Researcher: The target is a bacterial VapC family toxin from a type II toxin-antitoxin system.

Target sequence: MTLYVLDSDHLSLHQRGHEPLRKRLLTISPGQIAITIVSAEELLRGRLAQIRRADKPESRVEAYLWLSKTVDFLCGFTVLKFDEQAEIQF

Starting minibinder: MTFRIFIARAEDDDGRRRRLIAAIDDDGRIIPFLVRSSDRREAARNGTVERDGDDYILRYQAGDTEVIVLDSERIARRYRRRFRRFRPVRLR

Modeller: Every structure and binding outcome here is a computed prediction, not a measurement.

Researcher: What does I75T do to binding strength?

Modeller: Predicted strength increases. In the binder's second helix, Ile75 only rests against target Asp7. Threonine keeps that contact and adds a hydrogen bond, so its hydroxyl probably suits the carboxylate better than pure hydrocarbon does. This variant becomes the incumbent, the best design so far.

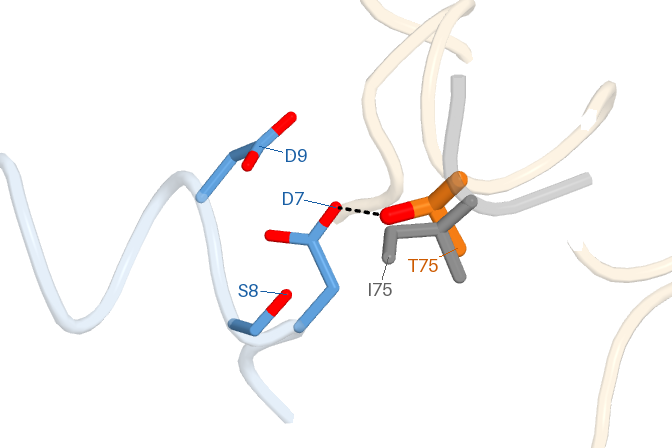
I75T beside target Asp7, Ser8 and Asp9, with the old side chain gray, the new one orange and target residues blue. In every panel, a dashed line is a polar contact in that particular model; the text goes by what most predictions agree on, which may be fewer bonds.

Researcher: Do E66P, D71A and R78H together sacrifice binding strength?

Modeller: No, predicted strength improves, and the mutations carry forward. On the binder's sixth strand, Pro66 gives up hydrogen bonds to target Met1 and Thr2 but stays paired with Leu3. Ala71 replaces a negative charge near target Asp7 with a nonpolar contact. In the second helix, His78 hydrogen-bonds to target Glu42 where arginine made a salt bridge. Relief of repulsion may help, but the pose also shifts, and no mutation is isolated.

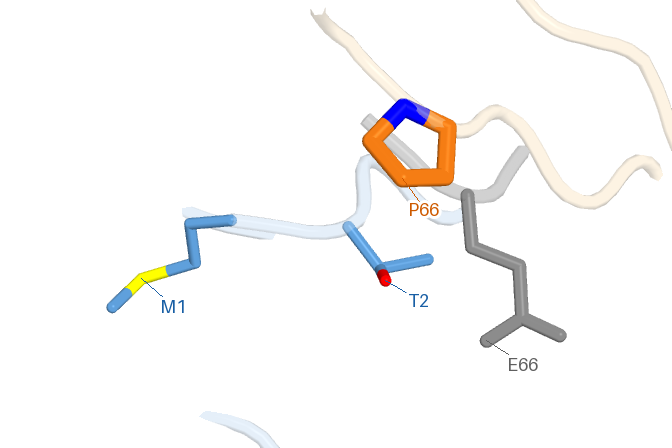
E66P with target Met1 and Thr2.

Researcher: After I57Q, P66I and A71H, how well does the binder bind?

Modeller: Less well, by prediction, so the incumbent stays. Ile66 restores backbone pairing with target Met1, but His71 only grazes Asp7, against which alanine sits closely. Gln57, on the fifth strand, loses a faint contact with target Arg24, and binder Leu70 leaves target His10. Histidine may be too bulky at 71, though any of the mutations could contribute.

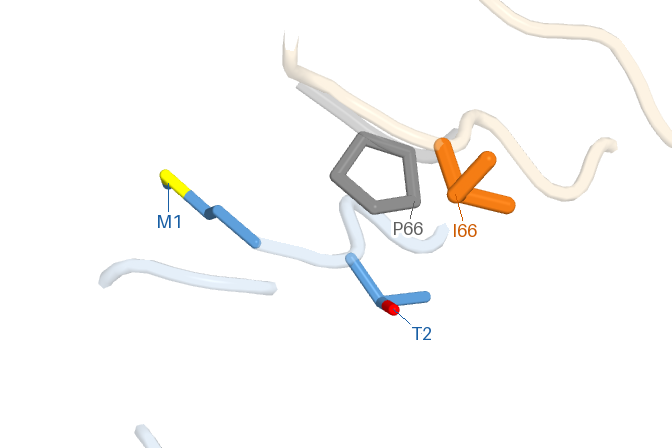
P66I with target Met1 and Thr2.

Researcher: True or false: with S37Q, T75N and Y79T, predicted binding falls below the incumbent's.

Modeller: True, it is predicted to be far weaker, and the variant is dropped. In the incumbent, loop residue Ser37 pairs with target Lys81's backbone, Thr75 hydrogen-bonds to target Asp7 and Asp9, and its helix neighbor Tyr79 to target Ser8. The variant has no reliable docked arrangement, so which of these matters is unclear.

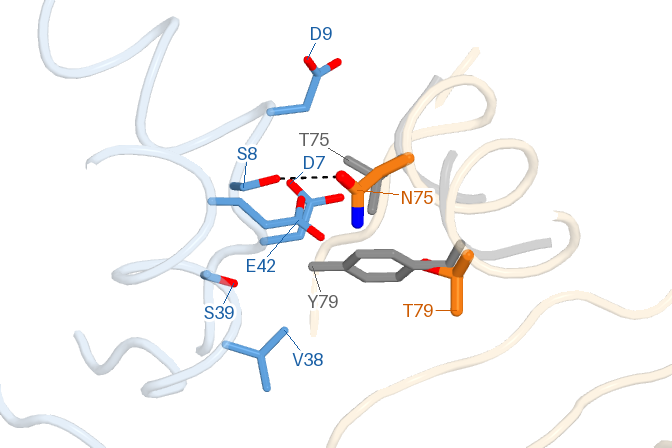
T75N and Y79T with target Asp7, Ser8, Asp9, Val38, Ser39 and Glu42.

Researcher: Does the variant with R36A and D55E gain or lose affinity?

Modeller: It gains predicted affinity and becomes the incumbent. In a binder loop, Ala36 touches target Leu80 as arginine did. On the fifth strand, Glu55 keeps the hydrogen bond to target His10 and salt bridge to Arg24, and now also lies against His10. Its extra reach may help, but R36A could share the credit.

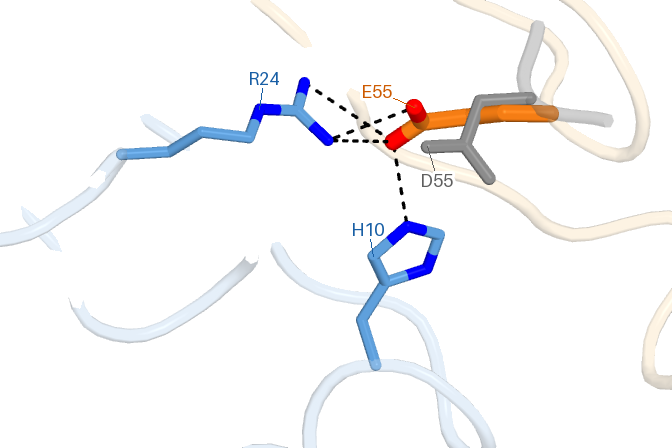
D55E with target His10 and Arg24.

Researcher: What is the impact of R17T?

Modeller: Predicted strength is essentially unaffected. Neither arginine nor threonine at this spot on the binder's second strand keeps contact with the target. The incumbent retains Arg17.

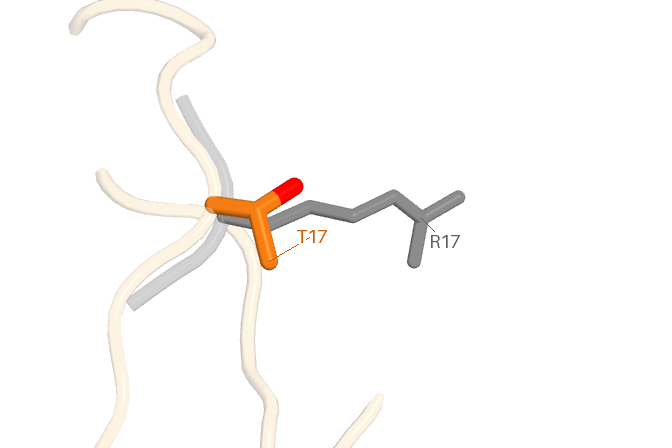
R17T, with no target residue near enough to draw.

Researcher: Do S37K and Y79W cost binding strength?

Modeller: Yes, predicted strength drops, and neither is kept. Lys37 preserves the backbone pairing and trades contact with target Phe82 for a salt bridge to Glu84. Trp79 only brushes target Ser39, losing tyrosine's hydrogen bond to Ser8 and contact with Glu42. The new bridge apparently cannot offset the losses.

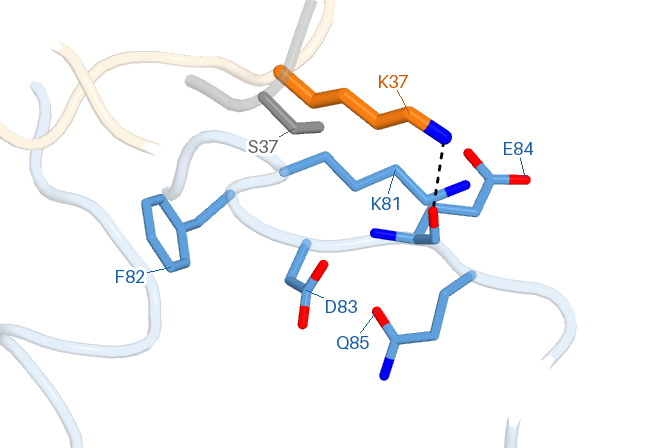
S37K with target Lys81 through Gln85.

Researcher: How well does it bind after E55Y, S72P and R74W?

Modeller: Probably far less well, with no dependable pose predicted, so the incumbent stands. The mutations remove the charges that pair binder Glu55 with target Arg24 and second-helix Arg74 with target Asp9. Proline also lacks the hydroxyl and backbone NH that sixth-strand Ser72 offers near target Asp7 and Asp9. Any of these could be responsible.

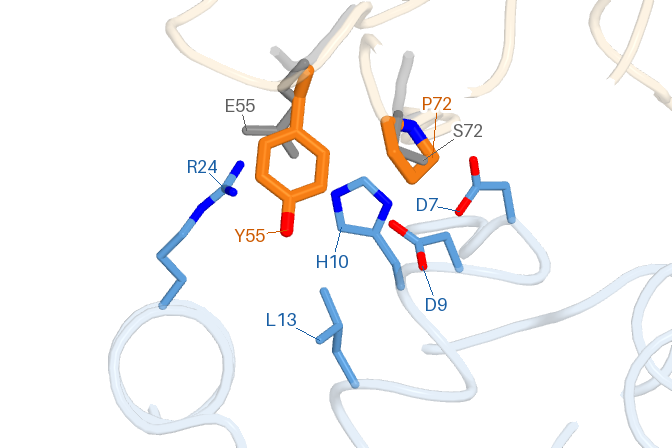
E55Y and S72P laid onto the earlier pose, with target Asp7, Asp9, His10, Leu13 and Arg24.

Researcher: True or false: S37D with V67E leaves predicted binding below the incumbent's.

Modeller: True, predicted binding is much weaker, and both are discarded. Asp37 loses the pairing with target Lys81 and brings a negative charge near Asp83. Glu67, on the sixth strand, sets a carboxylate side chain against target Leu3, which valine only skims. Repulsion and a charge in nonpolar surroundings are both plausible costs.

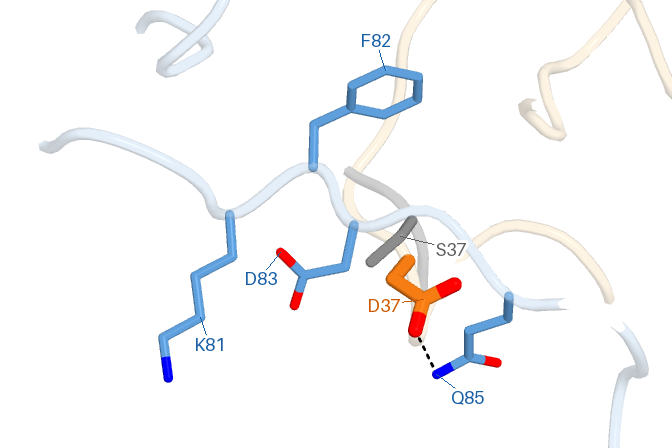
S37D with target Lys81, Phe82, Asp83 and Gln85.

Researcher: Is affinity gained or lost with S38Q and L70R?

Modeller: A great deal of predicted affinity is lost, so the incumbent remains. Binder loop position 38 has no lasting target contact either way. Leu70, on the sixth strand, pairs with the backbone of target Val5 and Asp7 and nestles against Leu6 and His10. Arginine loses all that and approaches the like charge of target Arg24, making it the likelier cause.

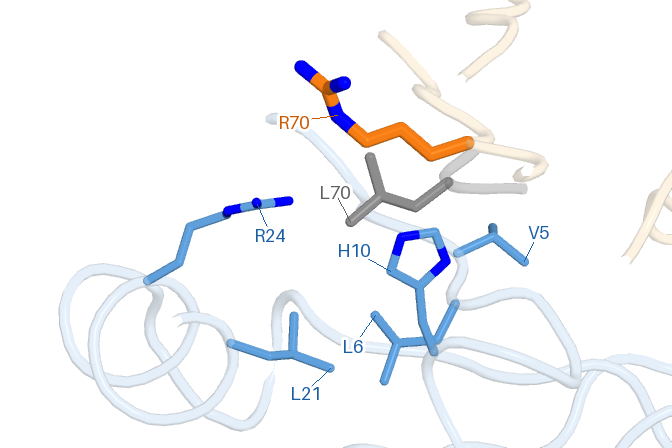
L70R with target Val5, Leu6, His10, Leu21 and Arg24.

Researcher: How do I68E, L70Y and Y79L affect binding strength?

Modeller: Predicted strength decreases, and the variant is set aside. Glu68 keeps isoleucine's contacts along target Thr2 to Val5. Tyr70 stays paired with target Val5 but leaves Leu6, Asp7 and His10 for Tyr4. Leu79 loses hold of target Ser8 and Glu42. The contacts point toward positions 70 and 79, without separating them.

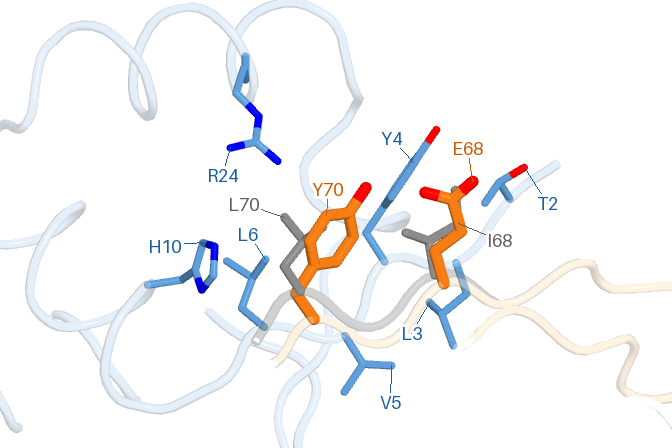
L70Y and I68E with target Thr2 through Leu6, His10 and Arg24.

Researcher: Does R40W sacrifice strength?

Modeller: Yes, in the prediction, so Arg40 stays. From the binder's first helix it hydrogen-bonds to the backbone of target Phe82, whereas tryptophan merely grazes Ala86. Binder Arg18 and Leu34 also lose Phe82, and binder Asp13 loses its salt bridge to target Arg45. Arginine's long polar reach may help seat this side of the interface.

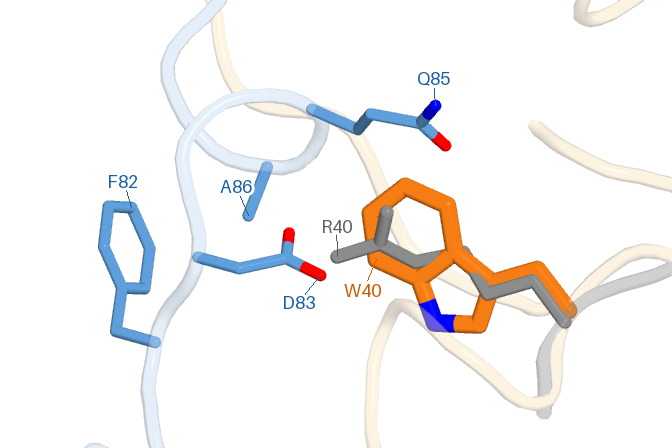
R40W with target Phe82, Asp83, Gln85 and Ala86.

Researcher: After L34F and T75I, how well does it bind?

Modeller: Far less well, by prediction, and neither carries forward. On the third strand, Phe34 still touches target Thr36 and Val38 but loses Phe82. Ile75 lies against target Asp7 and Asp9 without threonine's hydrogen bonds. That fits the earlier preference for Thr75, although phenylalanine may add to the drop.

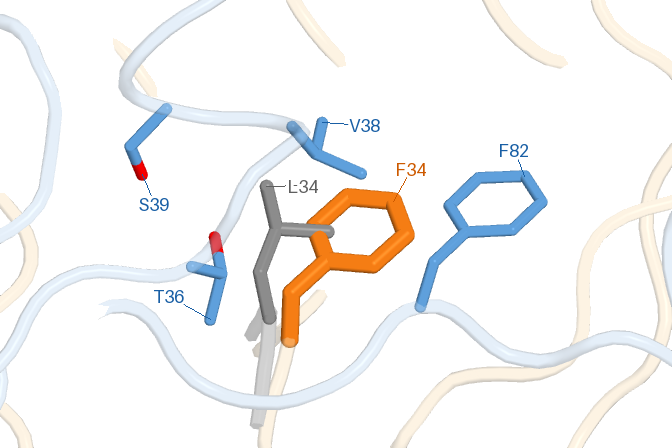
L34F with target Thr36, Val38, Ser39 and Phe82.

Researcher: True or false: with E55D, A71D and H78R, predicted binding no longer matches the incumbent's.

Modeller: True, it is predicted to be far weaker, and these reversions are dropped. Asp55 keeps target Arg24 but loses His10, and Asp71 again crowds target Asp7 with like charge. Arg78 forms salt bridges to target Asp9 and Glu42, while binder Tyr79 loses its bond to target Ser8. Added salt bridges evidently do not guarantee a better prediction.

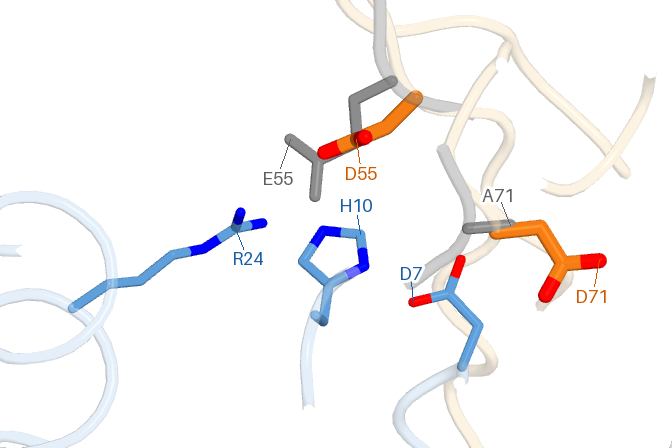
E55D and A71D with target Asp7, His10 and Arg24.

Researcher: Does the variant with I68L, T75G and R82L gain or lose affinity?

Modeller: It loses predicted affinity, leaving the incumbent in place. Leu68 keeps its strand pairing but loses target Thr2. Gly75 has no side chain to bond with target Asp7. In the second helix, Leu82 abandons arginine's salt bridges to target Glu41 and Glu42. The lost polar contacts may matter most, but the pose shifts too.

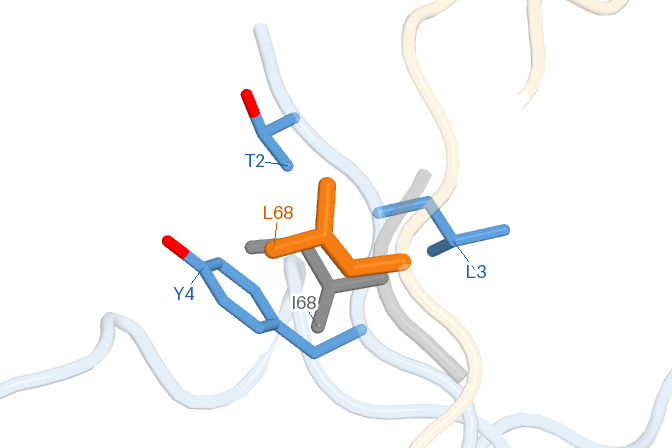
I68L with target Thr2, Leu3 and Tyr4.

Researcher: What is the impact of I7V, R17T and S38I?

Modeller: Predicted strength increases, giving a new incumbent. Val7, on the binder's first strand, stays clear of the target, while Thr17 and Ile38 only skim target Glu87 and Lys81, respectively. Elsewhere, binder Leu34 exchanges target Val38 and Phe82 for Asp7, binder Val35 takes up Val38, and binder Leu70 gains a hydrogen bond to target His10. The effect may be indirect, since the mutated residues' own contacts do not explain it.

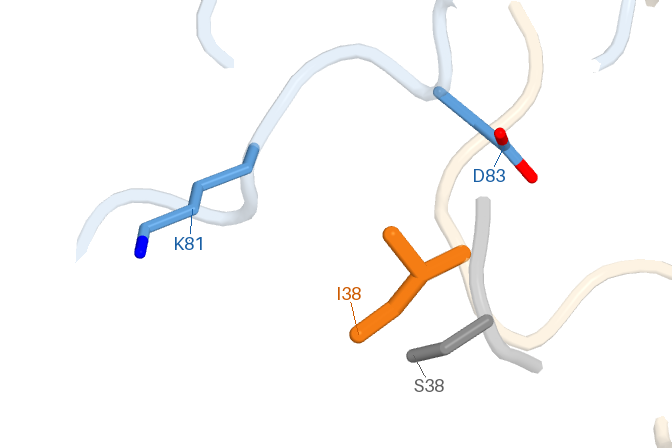
S38I with target Lys81 and Asp83.

Researcher: Does R41E cost any strength?

Modeller: No, predicted strength is about preserved. This position in the binder's first helix holds no persistent target contact with either charge, which probably explains the tolerance. The incumbent keeps Arg41.

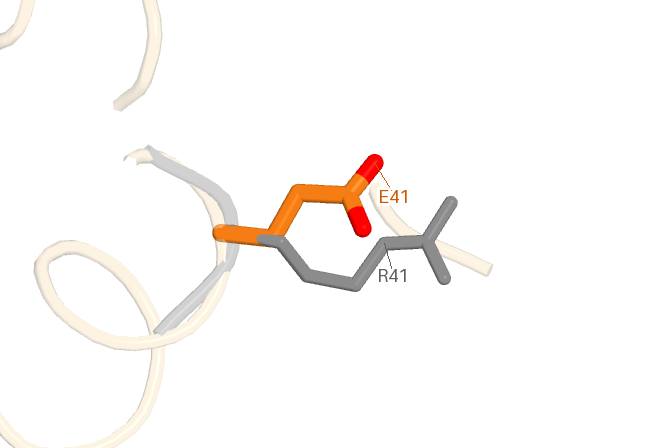
R41E, with no target residue near enough to draw.

Researcher: How well does it bind after R82P?

Modeller: Far less well, by prediction, so Arg82 stays. Proline forfeits the salt bridges to target Glu41 and Glu42 and may also distort the helix. The pose shifts, and binder Leu34 and Val35 lose contacts. Arginine seems valuable here despite the nearby positive charge of target Arg45.

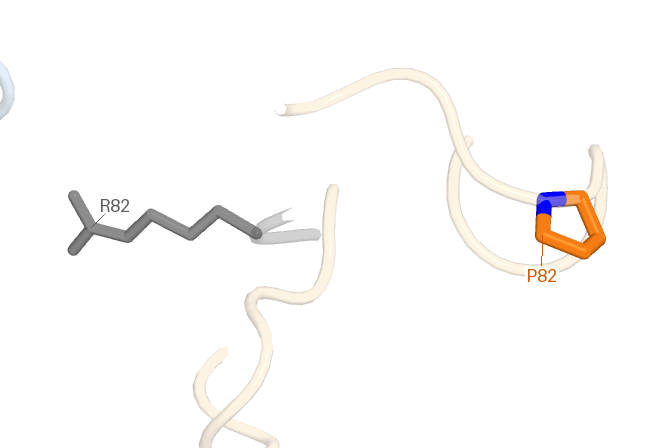
R82P with the old binder laid onto the new pose, and no target residue near enough to draw.

Researcher: True or false: with S72H, predicted binding falls below the incumbent's.

Modeller: True, it is predicted to be much weaker, and Ser72 is retained. Histidine keeps the backbone hydrogen bond to target Asp7 and still touches Asp9, but loses serine's side-chain bonds to them. A small hydroxyl probably fits between these carboxylates where a ring cannot.

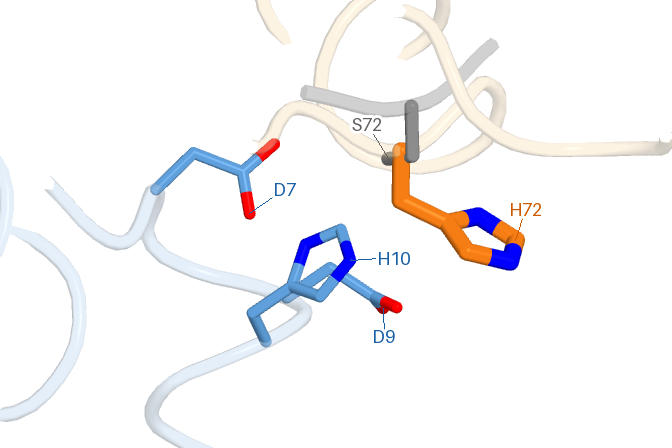
S72H with target Asp7, Asp9 and His10.

Researcher: Which design is best overall?

Modeller: The one carrying I7V, R17T, R36A, S38I, D55E, E66P, D71A, I75T and R78H. Its modelled interface is confident, and it is predicted to bind far better than the start.

Final sequence: MTFRIFVARAEDDDGRTRRLIAAIDDDGRIIPFLVASIDRREAARNGTVERDGDEYILRYQAGDTPVIVLASERTARHYRRRFRRFRPVRLR

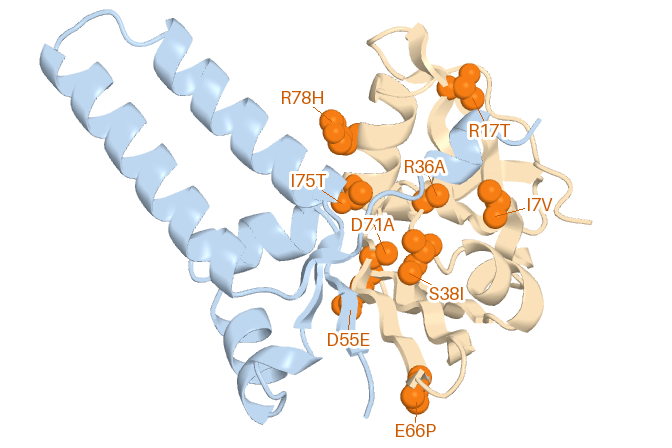
The whole final complex, target pale blue and binder pale orange, with side chains that differ from the start as orange spheres.

Researcher: What does this target want from a binder?

Modeller: The predictions favor a binder strand, positions 66 to 72, paired along target Leu3 to Asp7, with Leu70 against target Leu6 and His10. Around target Asp7 and Asp9, they favor small, uncharged side chains: alanine at 71, and hydroxyls from Ser72 and Thr75. Single mutations support these last two, along with Arg82 facing target Glu41 and Glu42, and Arg40 beside target Phe82 and Asp83.

Evidence from combined mutations also favors Glu55 at target His10 and Arg24, Arg74 at target Asp9, and Tyr79 at target Ser8 and Glu42. Binder positions 17 and 41 look tolerant. The predictions argue against acids near target Asp7 or Asp83, positive charge near target Arg24, bulky rings at binder positions 70 to 72, and proline at 82.